Scientist: The target is the META domain-containing protein from Corynebacterium, or possibly one domain of it: MSIRALTAGALVVSALLLQGCSSAVSPVDTWGDDGPGRPQLTLSGDGRVSGTDGCNRLMGSWEEIDGTIELSEFASTLMACEGVDTWLSGARSLEIDGDTMHVFDGGGQELGTLGRS

The starting binder is: SKAEREIVKIIESIQKNEFKPPAEPLMSEKDQIKLFKLLKDDPELVKEVVAKGLSSDEIFDMLVENNPAVRKFFVELNNQ

Backbone model:
């Protein structure tokens, strides 16, 4: 029968896992400019997204999948305002490149960009 | 926005227990009636919105966040 194999070699590695969800690049921020008629999105750490296309209020959920941010349940009043390009209401996915957010429609076409505030 | 003010008018109509369509609506009359019925079916949310004194800009967010049927209504509107 083998002698007790109680070696003190069991390392505790779990401390890093408690903080492992803080990313080097965070989508959690406000993107775009303040002001009337200007498009803006705010992504929250709880998975919510909200903002404006310059005319309409926007709201939905976001999830990062393989470096792409997918929007779901993206709600809008879908109203027209004279003189306002409401392109952001068409947003369905996002890709972040530093301080630039690239915004895509459901067909994968780029609609525009928003700068990190 | 003008759209959020139209939602506020619908809330006011619920408080008065009558629907009165606006003179120059941004939503179709069919959509306004549908939203009216959805909000009428959630009187506690309407009461909370009124009690908090939210601006028209904040009311949309609160309604969509707290009522799945209202959220679906606006999601479907945006998917047209």
């Amino acid at each position: 029968m083998s002698i007790r194999a109680l070696t003190a070699g069991a390392l505790v590695v779990s401390a890093l896992l408690l903080q492992g969800c803080s990313s080097a690049v965070s989508p959690v921020d406000t993107w775009g400019d303040d002001g009337p008629g200007r498009p803006q999105l705010t992504l929250s750490g709880d998975g919510r997204v909200s903002g404006t296309d310059g005319c309409n209020r926007l709201m939905g959920s976001w999830e990062e999948i393989d470096g792409t941010i997918e929007l779901s349940e993206f709600a809008s009043t879908l109203m027209a305002c004279e003189g306002v390009d409401t392109w952001l209401s068409g947003a369905r996915s996002l890709e972040i490149d530093g301080d630039t957010m690239h915004v895509f429609d459901g067909g994968g076409q780029e609609l525009g960009t928003l700068g990190r505030s | 926005s003008k759209a959020e003010r139209e939602i506020v008018k619908i809330i006011e109509s619920i408080q008065k227990n009558e629907f009165k369509p606006p003179a120059e609506p941004l939503m179709s009359e069919k959509d306004q009636i549908k939203l009216f019925k959805l909000l009428k079916d959630d009187p506690e949310l309407v009461k909370e919105v009124v009690a908090k004194g939210l601006s028209s800009d904040e009311i949309f967010d609160m309604l969509v966040e707290n009522n799945p049927a209202v959220r679906k209504f606006f999601v479907e509107l945006n998917n047209q």

Colleague: All structures and binding outcomes here are computed predictions, not measurements.

Scientist: What does N78E do? The binder's N78 hydrogen-bonds to the target's backbone at F74 and S89, and also contacts S76 and R92.

Colleague: Predicted binding is sharply reduced, with no reliable placement of the binder. Glutamate cannot donate hydrogen bonds as asparagine does, which may be the problem.

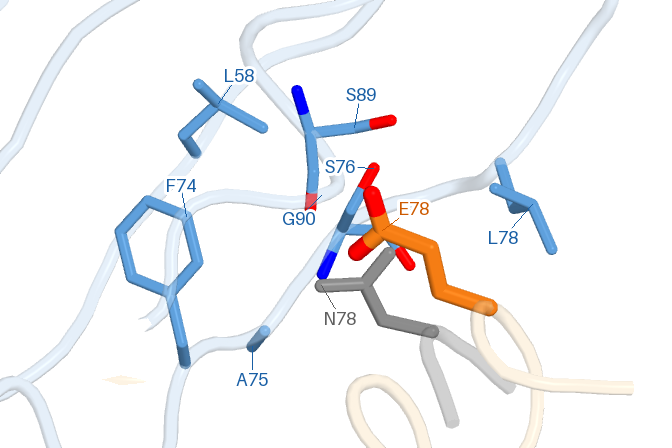
N78E overlaid on the template's pose near target F74, S76 and S89, with the old side chain gray, the new one orange and target residues blue. Here and below, any dashes link polar atoms that lie close in one sampled model; a bond that most other predictions lack is treated as absent in the text.

Scientist: And N66K, in helix 4? N66 has no consistent contact with the target.

Colleague: It is predicted to be neutral. Lysine makes no lasting contact either, and the binder's E65 loses touch with target M59 at no evident cost. The template stays.

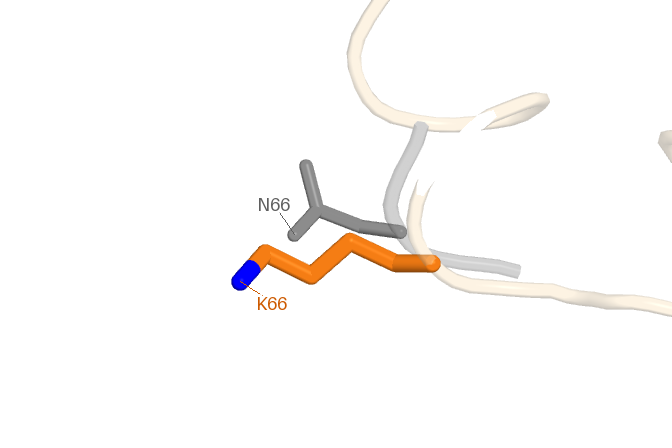
N66K, with no target residue near enough to draw.

Scientist: In the same helix, D57 grazes the target's R57. How does D57E fare?

Colleague: Predicted binding is essentially unchanged, so it is not kept. The longer glutamate forms a salt bridge with R57, perhaps redundant because the binder's D61 already makes one.

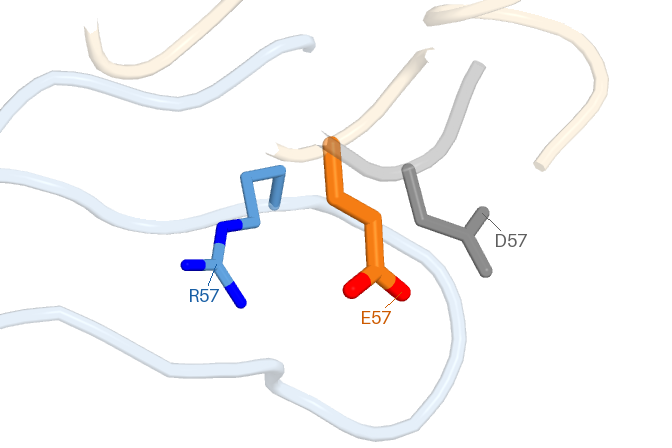
D57E beside target R57.

Scientist: The binder's F74, in helix 5, lies against target A75 and T77 and shares a backbone hydrogen bond with S76. What about F74A?

Colleague: It scores below the template, and its pose is uncertain. Alanine can still make backbone bonds, so the missing ring is the likely cause.

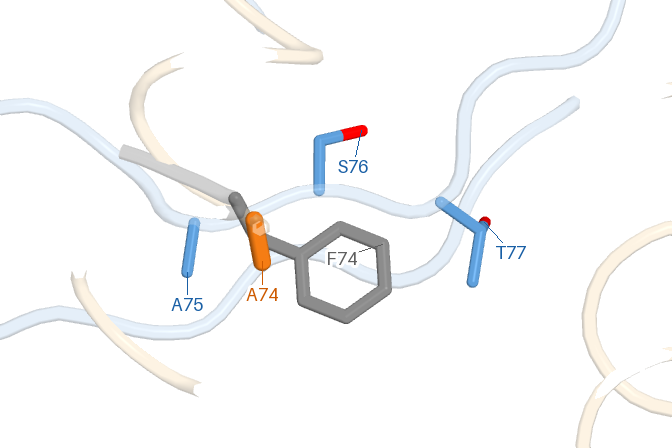
F74A with target A75, S76 and T77.

Scientist: And F74P, replacing that same ring?

Colleague: That is predicted to be very harmful, with no dependable pose. Proline removes both the ring and the backbone NH, and probably distorts the helix.

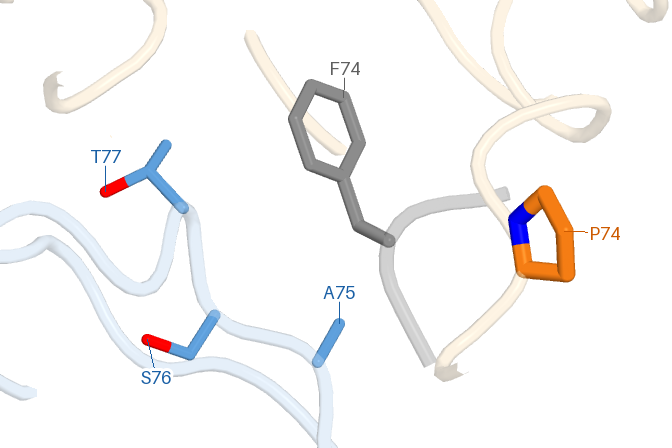
F74P overlaid on the template's pose near target A75, S76 and T77.

Scientist: V64, in helix 4, rests against target M59. What happens with V64K?

Colleague: The calculation strongly disfavors it and settles on no clear pose. A long, charged side chain plausibly fits badly against methionine, especially with the target's positive R57 nearby.

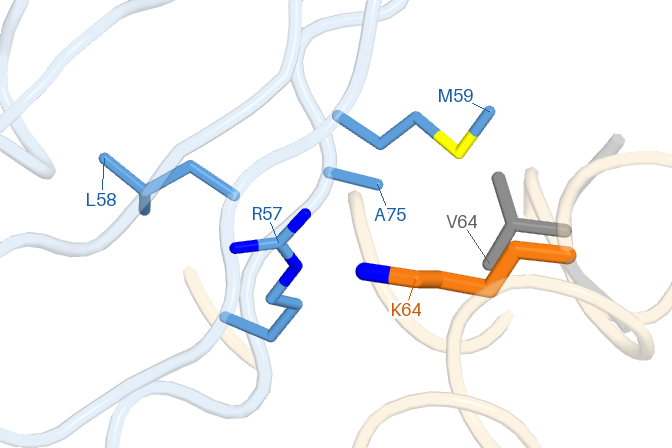
V64K overlaid on the template's pose near target R57, M59 and A75.

Scientist: Take E4L/F74R. E4, in helix 1, only brushes target R57, while the binder's F74 covers A75 and T77.

Colleague: The pair scores far below the template and cannot be placed reliably. Losing the ring is a reasonable suspect given the other mutants at 74, but neither mutation is isolated.

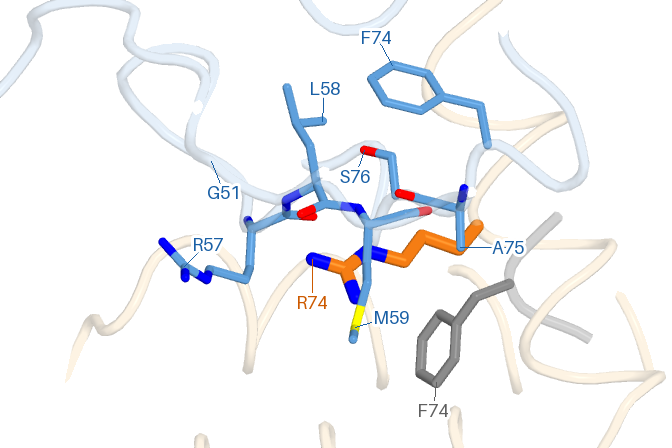
F74R overlaid on the template's pose near target R57, M59, A75 and S76.

Scientist: What about F60Y? F60, in helix 4, sits against target R57, A75, S76 and T77.

Colleague: It is predicted to be highly deleterious, and the pose becomes uncertain. Only a hydroxyl is added, which suggests a snug site with no room or partner for it.

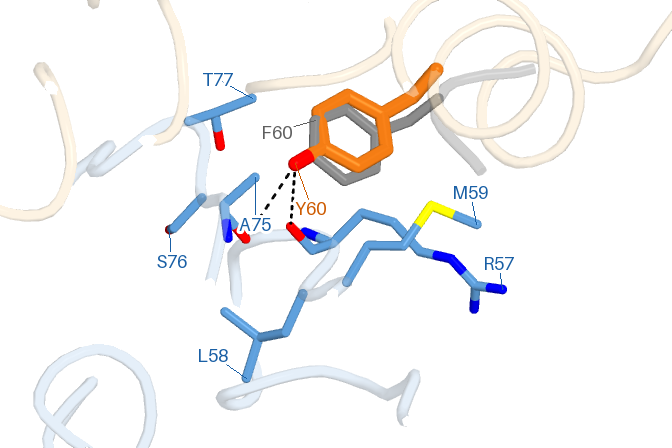
F60Y among target R57, M59, A75, S76 and T77.

Scientist: And V75S, where the helix 5 valine contacts target E73 and A75?

Colleague: Predicted binding is reduced, with no trustworthy pose. Small, polar serine probably gives up useful nonpolar contact.

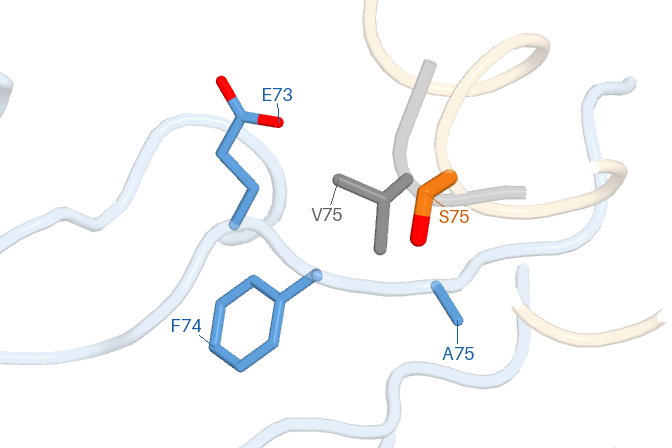
V75S near target E73, F74 and A75.

Scientist: L26, in a binder loop, touches target M79. What does L26K do?

Colleague: Predicted binding is greatly improved, and this becomes the template. The pose shifts: K26 lies along target L78, M79 and A80 and forms a backbone hydrogen bond with L78, while the binder's A3 leaves T77 and M79. The gain may come from this closer loop pairing rather than the charge, since no salt bridge appears.

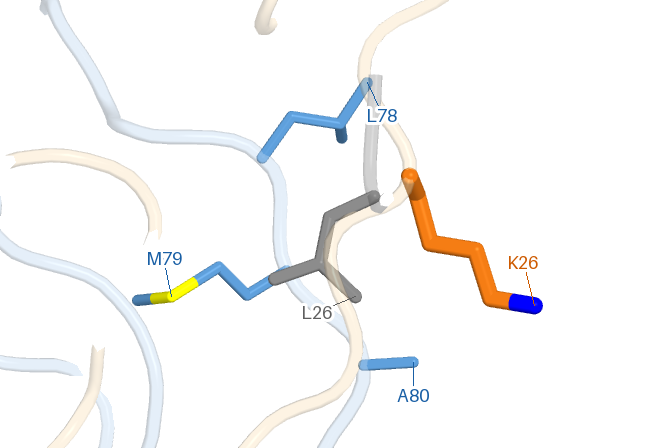
L26K against target L78, M79 and A80.

Scientist: In that template, E24 shares a backbone hydrogen bond with target A80. How about E24I?

Colleague: It scores far above the template and replaces it. The backbone bond persists, the binder's F19 and P21 pick up target G37 and E82 respectively, and V64 loses A75. Isoleucine adds no contact itself, so the reason is unclear. It may favor an extended backbone, or relieve repulsion from the target's E82.

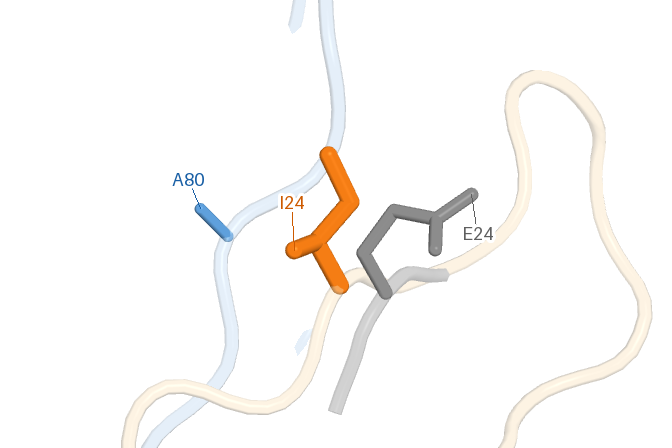
E24I beside target A80.

Scientist: What of N17W/D61L? The binder's loop residue N17 hydrogen-bonds to the backbone of target C55, and D61 pairs with R57 and touches M59.

Colleague: Together they are predicted to be very harmful. Tryptophan spreads over target G37, G54, C55 and C81 without that hydrogen bond. Leucine keeps M59 but loses the salt bridge, which the binder's D57 takes up. Either lost polar contact could matter.

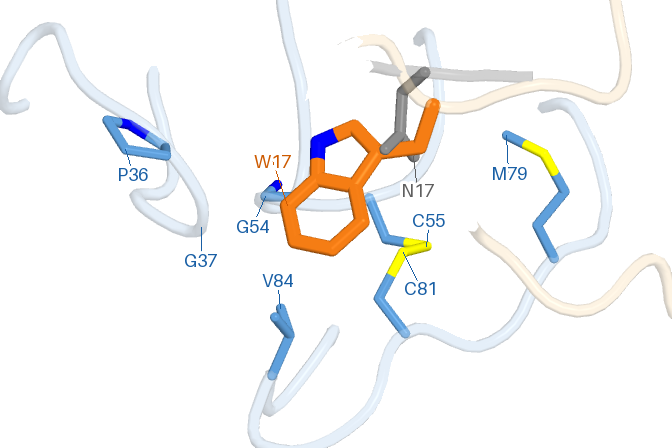
N17W among target G37, G54, C55 and C81.

Scientist: A23, also in the binder's loop, contacts target M79. And A23I?

Colleague: The calculation disfavors it. Isoleucine trades M79 for a backbone bond with target A80. Some contacts appear elsewhere, but the binder's K26 loses its hold on L78, and P21 leaves E82. The extra bulk seems to disturb the loop pairing.

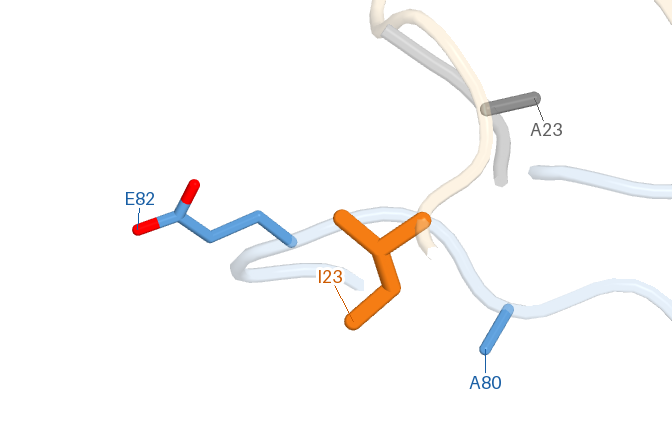
A23I near target A80 and E82, with the old binder overlaid on the new pose.

Scientist: What does N17Y do alone, replacing the asparagine that bonds to target C55?

Colleague: It scores below the template. Tyrosine hydrogen-bonds to the backbone of target G37 and G54 and lies against G54, C55 and C81, while the binder's F19 loses G37. Both aromatics tried here forfeit the C55 bond, which may matter more than added surface.

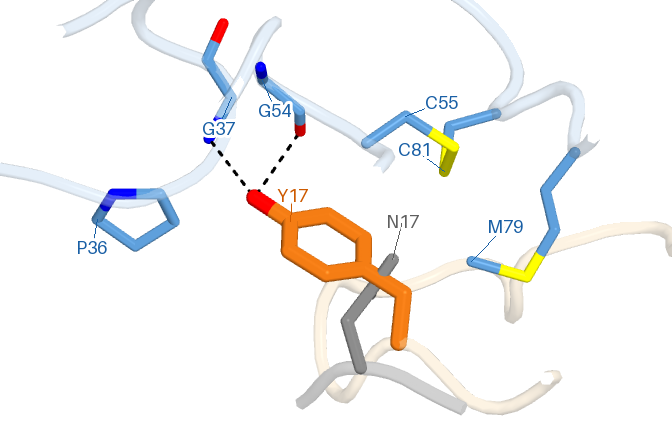
N17Y among target G37, G54, C55 and C81.

Scientist: Consider F19Y/I24E. The binder's F19 covers target P36, G37, G54 and C81, and I24 has the backbone bond with A80.

Colleague: Predicted binding is greatly reduced. Tyrosine only skims target G37, T52, G54 and C55, while glutamate retains the backbone bond. Restoring E24 undoes a large predicted gain and could explain the drop by itself, so tyrosine's share is unknown.

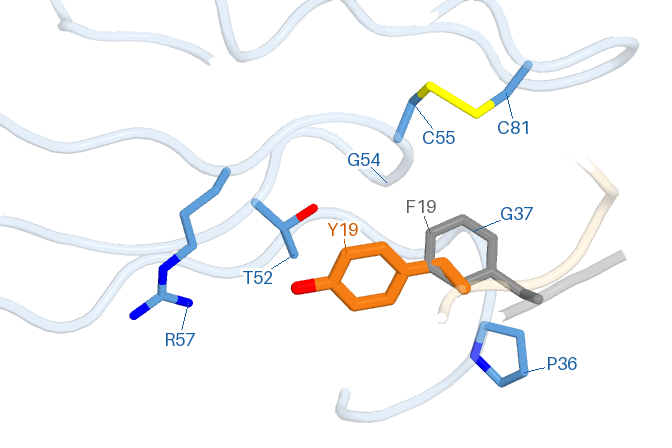
F19Y near target G37, T52, G54 and C55.

Scientist: And F19K/P22G? F19 sits on that same patch, and the binder's P22 has only a glancing contact with target A80.

Colleague: The pair is predicted to be beneficial and is carried forward. K19 forms a salt bridge with target D34, and G22 remains marginal at A80. The binder's K20 gains target C81 and V84, while P21 leaves E82. The charge pair, a more flexible loop or both could be responsible.

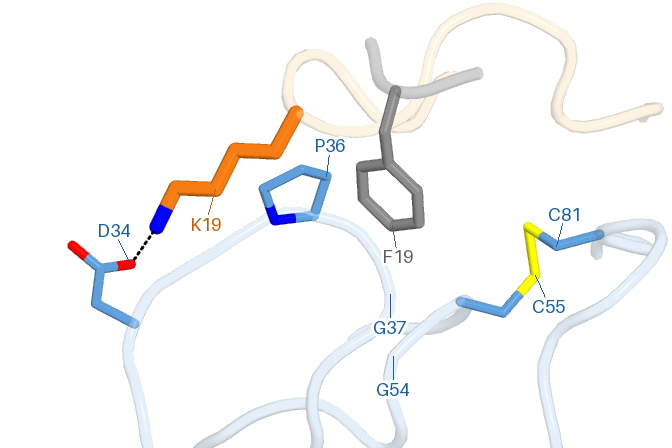
F19K near target D34, P36, G37 and C81.

Scientist: Which design is best overall?

Colleague: The one carrying F19K/P22G/E24I/L26K, which scores far above the start and has a confidently predicted interface: SKAEREIVKIIESIQKNEKKPGAIPKMSEKDQIKLFKLLKDDPELVKEVVAKGLSSDEIFDMLVENNPAVRKFFVELNNQ

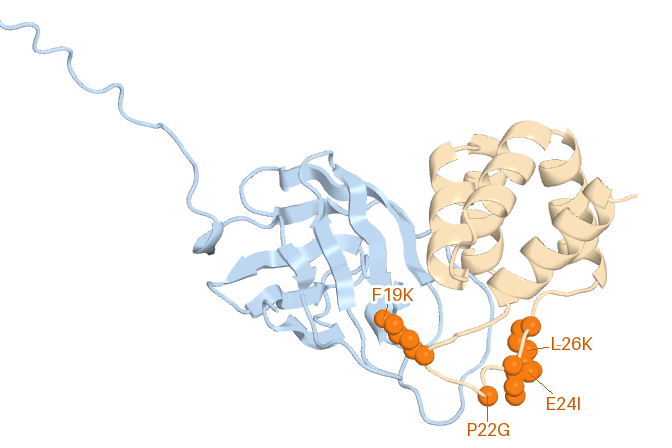
The final complex, with the target pale blue, the binder pale orange and side chains that differ from the start as orange spheres.

Scientist: So what does this target want from a binder?

Colleague: The predictions favor a nonpolar core from helices 4 and 5 over target M59 and A75 to T77, with phenylalanine at binder positions 60 and 74 and valine at 64 and 75. At its edge, they favor the binder's N78 bonding to the target's backbone. The binder's D61 and E65 pair with target R57 and R48, though neither is tested alone.

They also favor a binder loop that pairs backbone to backbone with target L78 and A80, with lysine at 26, isoleucine at 24 and a small residue at 23. Asparagine at 17 reaches target C55, and lysine at 19, favored together with glycine at 22, reaches D34.

The changes to avoid, by these predictions, are shrinking the core side chains or making them polar or charged, proline at binder position 74, glutamate at 24 or 78, and extra bulk at 17 or 23. An added contact alone does not ensure better predicted binding.